Target: DNA-binding transcriptional regulator, MarR family, from Alphaproteobacteria.

Target sequence: MSTNGTRSPRTGLVMVDSQALRLSQAIARYQTRQVVWLIEGLAARGFADLTPAHVAFVSVLDCDDNFASEVARRLNLSRQAVHKTVRELSALGYIETLENKAKRNSRIIQITEHGEELIAQARQMYAELDREMQAKLGASEIDKIIAFLDEEKEEQG

Starting binder sequence: SKLEKFLRFVKQFLLEILEFIKSLIKLTKELKEKKKELKEAKKSGDKKKTKETQKEIAEIKEDIKDSKEDLQNSIAELIQEILDFIKSQ

Computed backbone of the complex, before any changes:
């Protein structure tokens, strides 16, 4: 267990150990494993050919109208990346697009019935994960973690 | 089937290409109309209207540029998808 960090023999700089850094790295690794777990589980349920980009894209869609420009902003995607992902998800049958008559050069994204089935299965998988996590950590500890992470999202730029 | 998946992708490319063409036609018409508005605003000496119309023209030109790029990219990607399908046969 290191509380001081590691000193670089070349520069003399101290590479400080940090629980916050370890947590950040652990969250990143966990998120990566979770996306793979979700894609594989959805494929087993008949929703094949999904990619991490598809998962990220669908995860920010609402059940109502979604504006392509806002999805691009939320995911930090180029216009071309949004067009590609929309085309792929449309070809798979999970979304469709409509002309936005209120704003020039804008598209509305809607989730199809088949896309709602995909989301419902994804939610079932998360409900199964909830039971496992609650058994290991306890529901109140999970809520504390969520509350802590959500505090870091407020309006700090 | 493999052919059915291919045809679904081609359909989506064609719908996308048609939407970009429709957008370009609409934007070009709007650009022409706004350029007429600019001439009128300059003629009347309305500096506020002139500035606002210039800004709108710049936005339309940028939208036209974006639609041309999207059209070109969609056509190129469709061609590549067709070549990949032929190669896989």
């Amino acid at each position: 267990m290191s509380t001081n960090g590691t000193r670089s023999p070349r520069t003399g700089l101290v590479m400080v150990d940090s629980q916050a850094l370890r947590l950040s790295q652990a969250i990143a690794r966990y998120q990566t494993r979770q996306v793979v777990w979700l894609i594989e589980g959805l494929a087993a349920r008949g929703f094949a050919d999904l990619t991490p980009a598809h998962v990220a894209f669908v995860s920010v869609l609402d059940c109502d109208d979604n504006f392509a420009s806002e999805v691009a902003r939320r995911l930090n995607l180029s216009r071309q990346a949004v067009h590609k992902t929309v085309r792929e998800l449309s070809a798979l049958g999970y979304i469709e697009t409509l002309e936005n008559k209120a704003k020039r050069n804008s598209r509305i994204i809607q989730i199809t019935e088949h896309g709602e089935e995909l989301i419902a299965q994804a939610r079932q998988m998360y409900a199964e994960l909830d039971r496992e996590m609650q058994a290991k950590l306890g529901a109140s500890e999970i809520d504390k973690i969520i509350a802590f992470l959500d505090e870091e999202k407020e309006e700090q730029g | 089937s493999k052919l059915e998946k291919f045809l679904r992708f081609v359909k989506q490319f064609l719908l996308e290409i048609l939407e970009f063409i429709k957008s370009l036609i609409k934007l070009t018409k709007e650009l022409k109309e706004k350029k007429k508005e600019l001439k009128e605003a300059k003629k009347s000496g309305d500096k506020k209207k002139t500035k606002e119309t210039q800004k709108e023209i710049a936005e339309i030109k940028e939208d036209i540029k974006d639609s041309k790029e999207d059209l070109q990219n969609s056509i190129a990607e469709l061609i590549q998808e067709i070549l990949d399908f032929i190669k896989s046969q």

Everything said here about binding rests on computed structure predictions, structures and outcomes alike; nothing was measured.

The first variant carried three substitutions, p.Ser23Thr, p.Leu27Phe and p.Asp63Ser. In this model, the trio rendered the binder less sticky toward the target, so the starting design remained the baseline. In that design, Ser23 and Leu27 sat on the binder's helix 1, the first hydrogen-bonded to target Asn105 and the second packed against target Arg104. Asp63, on helix 2, packed on Asn105. The prediction gave no trustworthy placement for the variant, so its new contacts could not be read, nor the loss pinned on any one substitution.

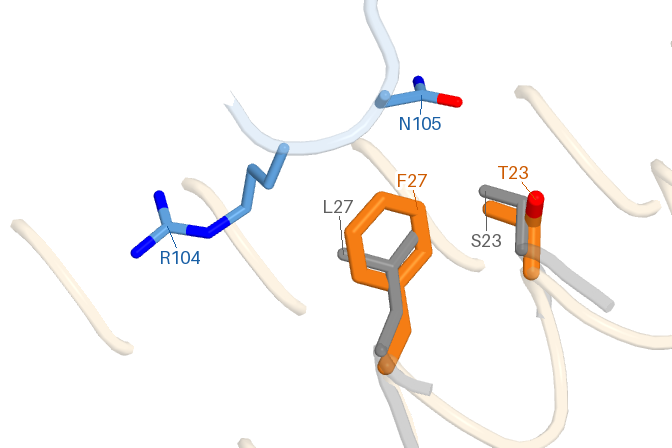
Close-up of p.Ser23Thr and p.Leu27Phe near target Arg104 and Asn105, with the variant laid onto the earlier design's pose; old side chains are gray, new ones orange and target residues blue. Each close-up shows one of several predicted models, with close polar atoms joined by dashes; the description keeps to bonds found in a majority of the models.

The next variant had a single substitution, p.Glu19Trp, on helix 1. Carrying it, the binder was predicted to attach to the target far more firmly, and it became the new baseline. Glu19 had made no steady contact with the target. Trp19 packed on target Ser106 and Arg107. The likely reason is size: a broad aromatic side chain could cover surface that the glutamate had left unused.

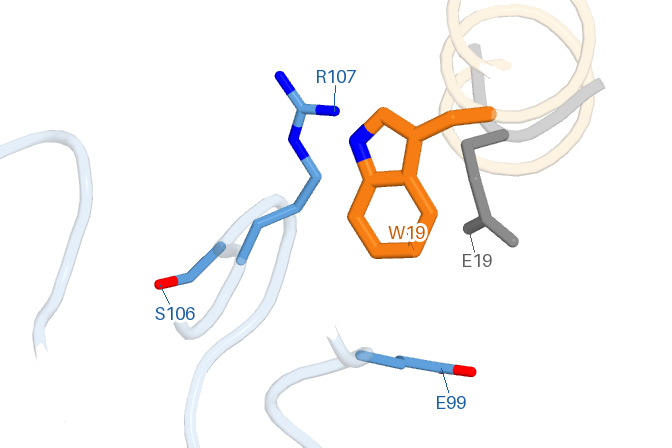
Close-up of p.Glu19Trp with target Glu99, Ser106 and Arg107.

Entry — p.Glu16Asp, p.Glu30Arg and p.Asp70Glu, binder against the target: a predicted regression from the running best, and a large one. The baseline was kept. In it, Glu16 and Glu30 on helix 1 formed salt bridges with target Arg87 and Arg104, while Asp70 on helix 2 paired with target Arg79 and also hydrogen-bonded to and packed on His83. No dependable pose emerged for the variant. Arg30 would have set like charge against Arg104, which may have contributed, but the three changes were not separated.

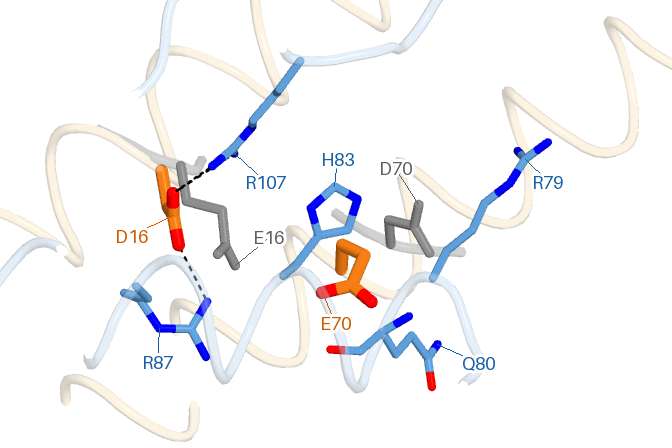
Close-up of p.Asp70Glu and p.Glu16Asp with target Arg79, Gln80, His83, Arg87 and Arg107.

The p.Asp63Lys variant's grip on the target was predicted to be far looser than before, and the baseline stayed in place. Asp63, on helix 2, had only light contact with target Arg104 and Asn105. The lysine variant could not be placed reliably. A plausible reason is charge: the substitution exchanged an acid for a base close to Arg104.

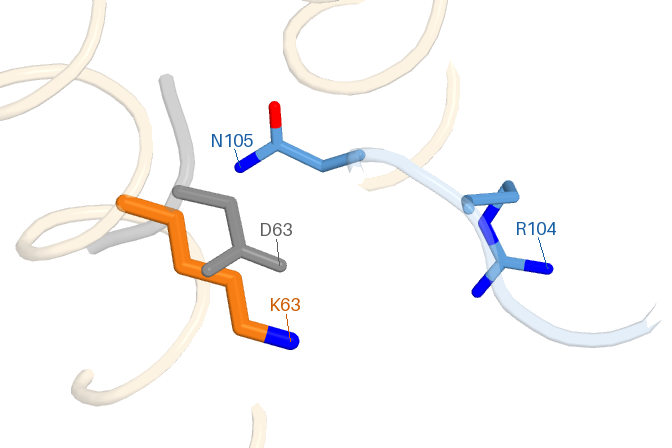
Close-up of p.Asp63Lys with target Arg104 and Asn105.

Basically, p.Asp70Thr pushed predicted binding sharply downward, and it was not carried forward. This helix 2 aspartate made a salt bridge with target Arg79, along with a hydrogen bond and packing to His83. Threonine has no charge, so it could not have kept the salt bridge, which probably explains at least part of the loss. The variant's own contacts were too uncertain to read.

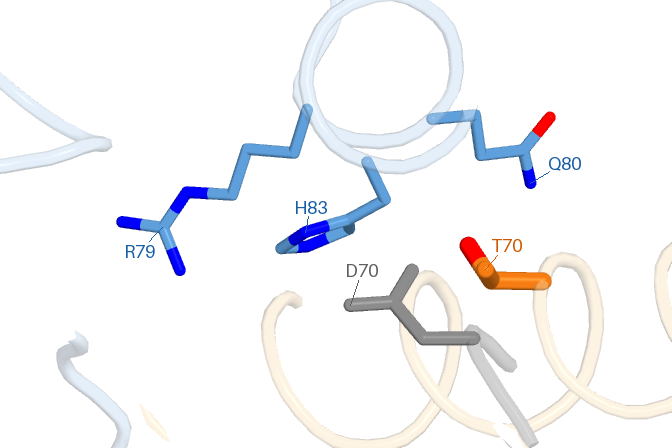
Close-up of p.Asp70Thr with target Arg79, Gln80 and His83.

In the model, p.Asn73Ser rendered the binder no more or less sticky toward the target, and the baseline was left unchanged. Asn73, on helix 2, had made slight contact with target Gln80, and Ser73 did much the same. Asp70 gained some packing on Arg79. With so little resting on residue 73 at this stage, a smaller polar side chain was apparently tolerated.

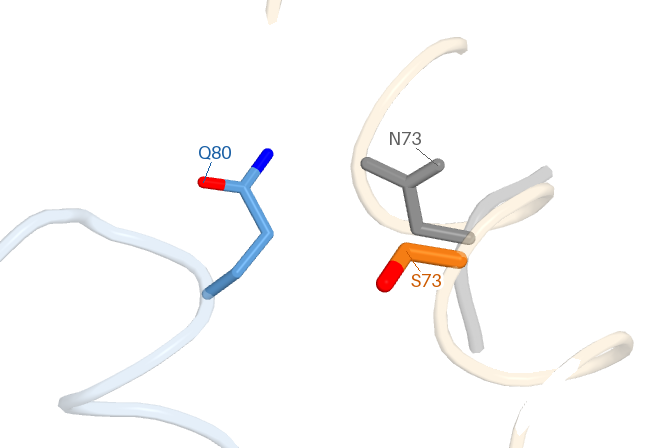
Close-up of p.Asn73Ser with target Gln80.

Another variant combined p.Phe9Ala, p.Leu27Gln and p.Asp66Tyr. Carrying all three, the binder was expected to attach to the target far less firmly, and the baseline held. Before the change, Phe9 on helix 1 packed on target Glu88 and Ala91, Leu27 on the same helix packed on Arg104, and Asp66 on helix 2 packed on and formed a salt bridge with Arg79. The variant had no reliable pose. Two greasy side chains and one acid had been given up together, so the damage could not be apportioned.

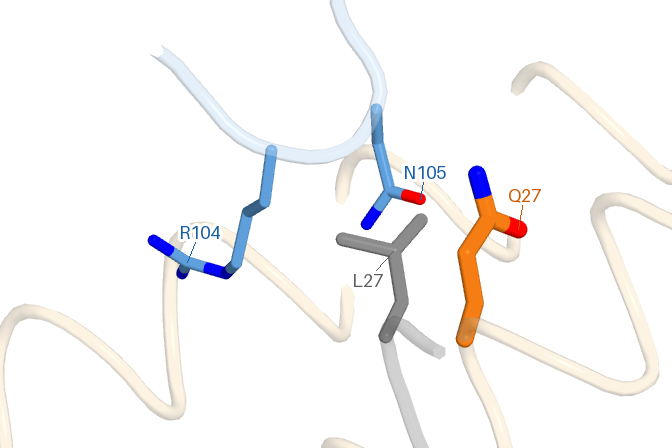
Close-up of p.Leu27Gln with target Arg104 and Asn105.

Entry — p.Ser74Lys, binder against the target: a predicted regression from the running best, again a large one, and the substitution was dropped. Ser74, on helix 2, had only brushed target Arg87. No confident placement was found for the lysine version. Bringing a positive charge close to Arg87 probably caused repulsion.

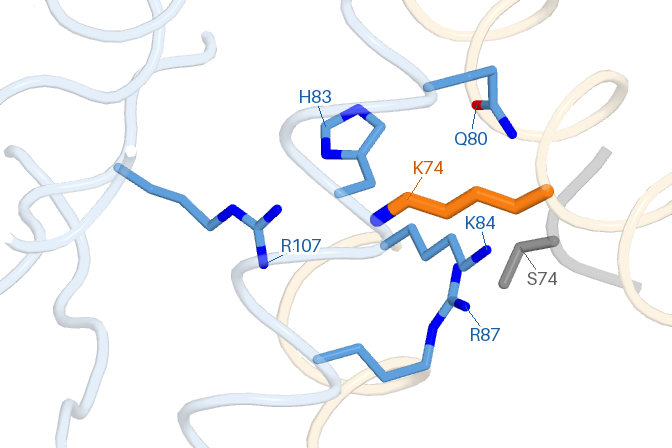
Close-up of p.Ser74Lys with target Gln80, His83, Lys84, Arg87 and Arg107, with the variant laid onto the earlier design's pose.

The p.Gln12Gly variant's grip on the target was predicted to be looser than before, so the baseline did not move. Gln12, on helix 1, packed on target Arg87, Ser90 and Ala91. Gly12 kept just a faint contact with Arg87. Glycine has no side chain to fill that space, which likely accounts for the drop.

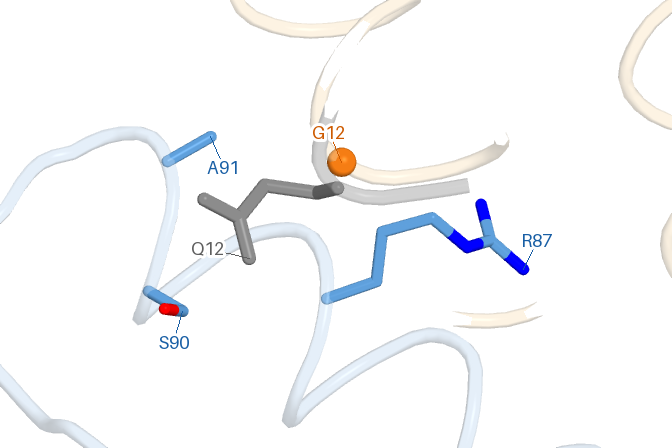
Close-up of p.Gln12Gly with target Arg87, Ser90 and Ala91.

Basically, p.Ser67Thr pushed predicted binding nowhere, and the baseline was retained. Ser67, on helix 2, had hydrogen-bonded to target Asn105; Thr67 merely grazed it. Elsewhere, the binder's Asp63 gained a salt bridge with Arg104. The gain may have offset the loss, though the contacts alone could not prove it.

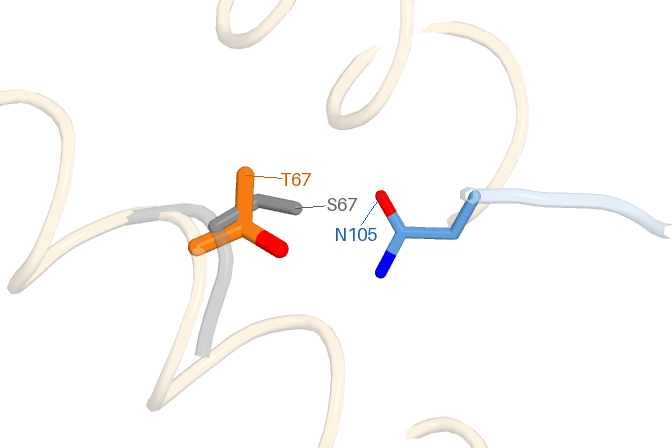
Close-up of p.Ser67Thr with target Asn105.

Three substitutions came together in the next variant: p.Trp19Glu, p.Lys22Pro and p.Glu69Leu. The model rendered this binder much less sticky toward the target, and the baseline was kept. Trp19 had packed on target Ser106 and Arg107, and Glu69, on helix 2, had formed a salt bridge with Arg79. Lys22, on helix 1, had no steady target contact, but proline commonly disrupts helices. Any of the three might have been to blame, and no trustworthy pose was available to help decide.

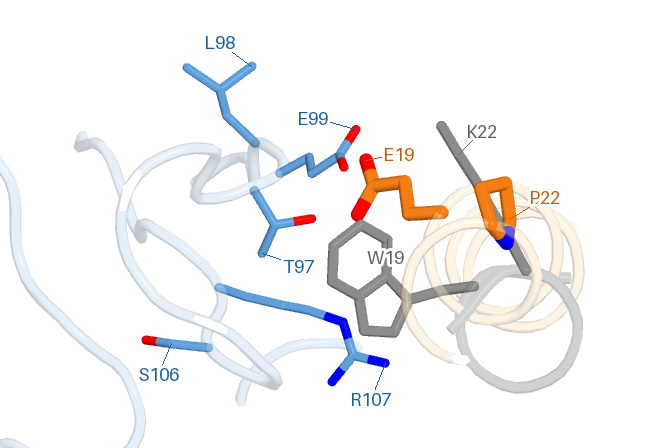
Close-up of p.Trp19Glu and p.Lys22Pro with target Thr97, Leu98, Glu99, Ser106 and Arg107.

Carrying p.Phe9Leu, the binder was predicted to attach to the target more firmly, and this variant became the baseline. Phe9, on helix 1, had packed on target Glu88 and Ala91; Leu9 packed on Arg87 and Ala91. The smaller greasy side chain may simply have suited this patch better. The contacts showed an exchange of neighbors, not a clear gain.

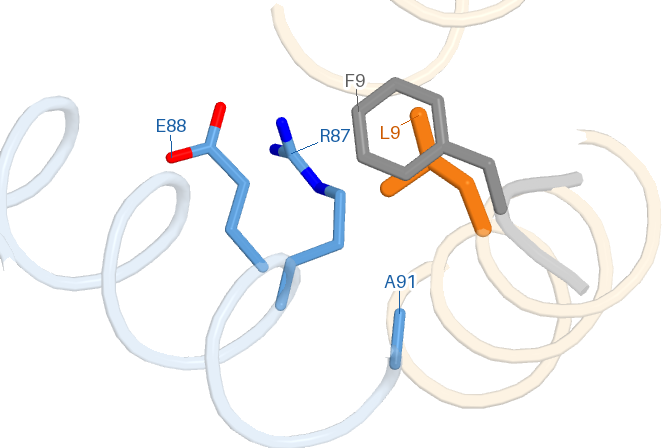
Close-up of p.Phe9Leu with target Arg87, Glu88 and Ala91.

Entry — p.Glu30Asp, p.Ser67Asn and p.Ser74Ala, binder against the target: a predicted improvement on the running best, carried forward as the new baseline. Asp30 preserved the salt bridge with target Arg104, Asn67 preserved the hydrogen bond with Asn105, and Ala74 still only skimmed Arg87. Additional contacts appeared elsewhere: Lys5 packed on Asp49, Leu9 on Glu88, and Glu56 formed a salt bridge with Arg104. These may have helped, but the benefit belonged to the set, not to any one member.

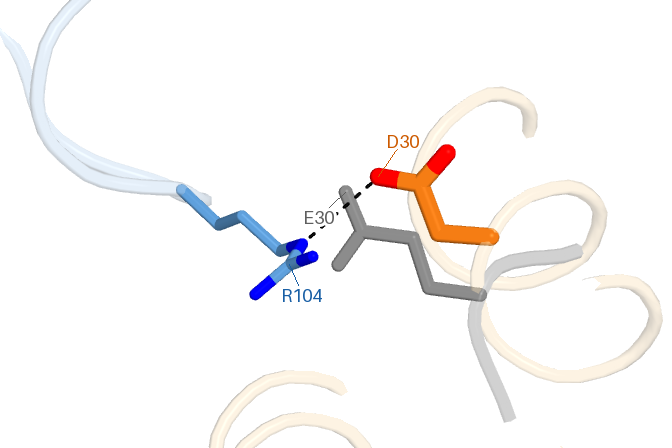
Close-up of p.Glu30Asp with target Arg104.

The grip of the variant with p.Gln12Glu, p.Glu16Ser and p.Glu77Leu was predicted to be much looser than before, and the baseline stood. Gln12 had packed on target Arg87, Ser90 and Ala91. Glu16 and, on helix 2, Glu77 had both formed salt bridges with Arg87, and Glu77 also hydrogen-bonded to Gln80. The variant lacked a dependable pose. Removing two acids that faced one arginine was a probable cause, with the share due to Gln12Glu unknown.

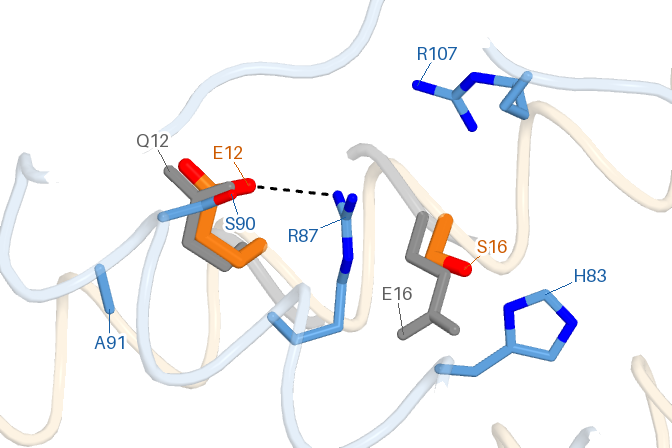
Close-up of p.Gln12Glu and p.Glu16Ser with target His83, Arg87, Ser90, Ala91 and Arg107.

Basically, p.Phe13Leu, p.Asn73Asp and p.Glu77Lys together pushed predicted binding sharply downward, and none was adopted. Leu13, on helix 1, still packed on target Arg87, as Phe13 had. Asp73 gave up packing on Gln80 for a salt bridge with Arg87. Lys77 lost its predecessor's salt bridge to Arg87 and its contacts with Gln80. Contacts near the start of helix 1 also shifted, with Lys5 no longer packing on Asp49. Placing like charge near Arg87 was a likely factor, though not an isolated one.

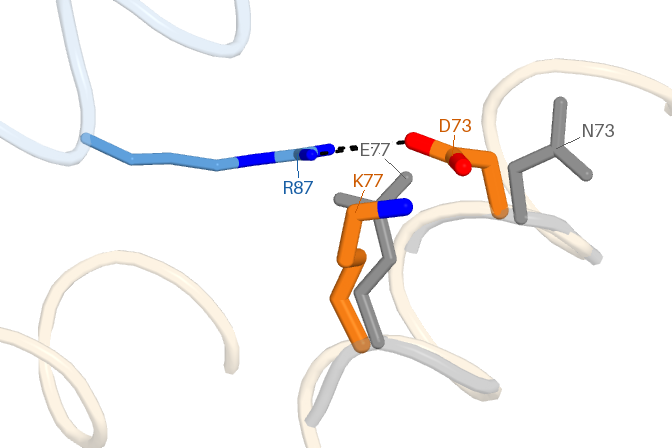
Close-up of p.Glu77Lys and p.Asn73Asp with target Arg87, with the old binder laid onto the new pose.

In the model, p.Trp19Tyr rendered the binder less sticky toward the target, so Trp19 stayed in the baseline. The tryptophan had hydrogen-bonded to target Glu99 and packed on Asn105, Ser106 and Arg107. Tyr19 hydrogen-bonded to the backbone of Ser106 and packed on Arg107 alone. Ser23 also lost its hydrogen bond to Asn105. The smaller aromatic ring system probably covered less of this patch.

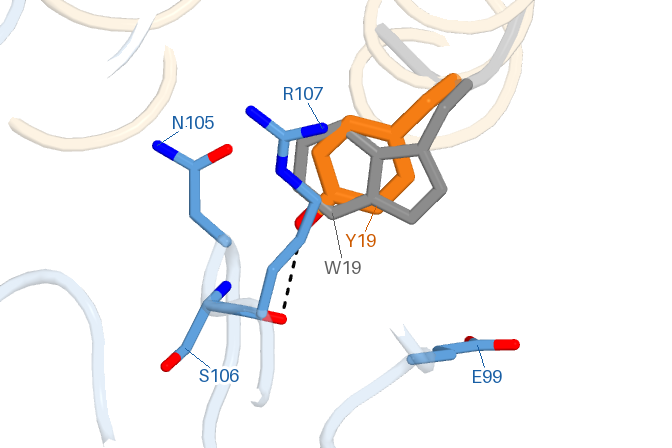
Close-up of p.Trp19Tyr with target Glu99, Asn105, Ser106 and Arg107.

Carrying p.Glu16Phe, p.Glu69Tyr and p.Asn73Val, the binder was expected to attach to the target far less firmly, and the baseline was unchanged. Glu16 and Glu69 had formed salt bridges with target Arg87 and Arg79, and Asn73 had packed on Gln80. No reliable pose was found. Losing two negative charges opposite arginines may explain much of it, but the substitutions were not tested apart.

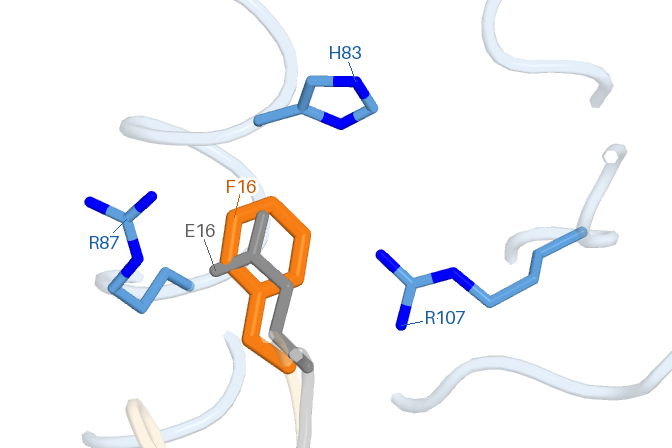
Close-up of p.Glu16Phe with target His83, Arg87 and Arg107, with the variant laid onto the earlier design's pose.

Entry — p.Arg8Ala, p.Asp66Asn and p.Glu81Tyr, binder against the target: no predicted change from the running best, and the baseline was kept. Ala8, on helix 1, lost the hydrogen bond that Arg8 had made to the backbone of target Ala91. Asn66 exchanged a salt bridge with Arg79 for a hydrogen bond and still packed there. Residue 81, on helix 2, had no steady contact either way. The polar asparagine seemingly remained serviceable beside Arg79, at least in this combination.

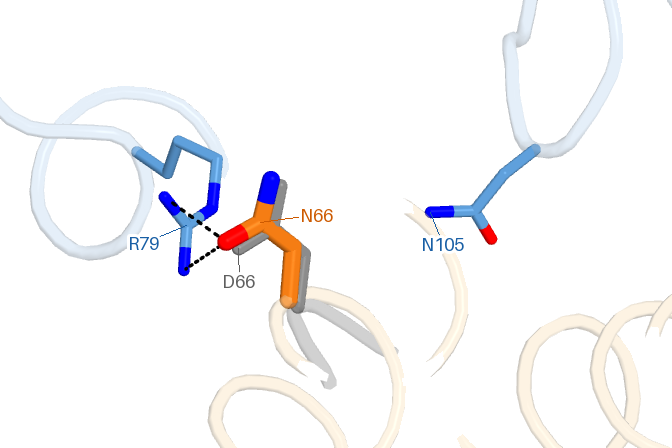
Close-up of p.Asp66Asn with target Arg79 and Asn105.

The overall best was therefore the baseline carrying p.Phe9Leu, p.Glu19Trp, p.Glu30Asp, p.Ser67Asn and p.Ser74Ala, predicted to bind far better than the starting design.

Final binder sequence: SKLEKFLRLVKQFLLEILWFIKSLIKLTKDLKEKKKELKEAKKSGDKKKTKETQKEIAEIKEDIKDNKEDLQNAIAELIQEILDFIKSQ

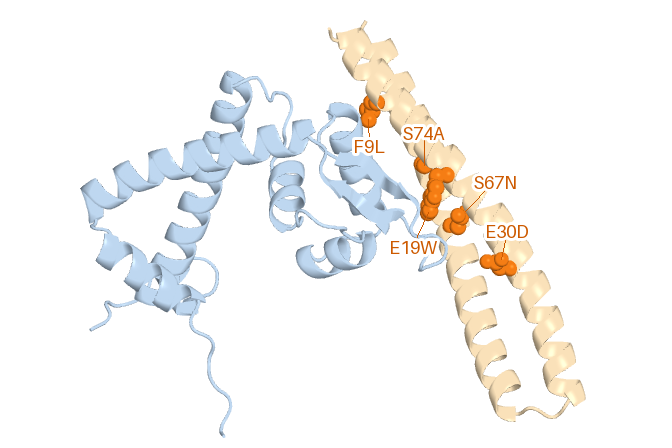
The whole final complex, with the target pale blue, the binder pale orange and the side chains that differ from the start shown as orange spheres.

The predictions favored a binder that met this target's arginines with acids. Asp70 was the clearest case: threonine alone was costly there. Glu16, Glu69 and Glu77 fitted the same pattern, but they were changed only in groups. At residue 30 a shorter acid was accepted within a successful set, and at 66 asparagine was tolerated within a neutral one.

Position 19 favored a large aromatic side chain, with tryptophan ahead of both tyrosine and the original glutamate. Position 9 favored leucine over phenylalanine, and position 12 needed more than glycine. Near target Asn105, residue 67 suited small polar side chains, with serine, threonine and asparagine all accepted in some setting. Residue 73 tolerated serine.

The clearest thing to avoid was added positive charge facing the arginines: lysine at 63 or at 74 was predicted to be strongly harmful on its own. Arginine at 30 and lysine at 77 appeared only in losing groups, which agrees with that lesson without proving it.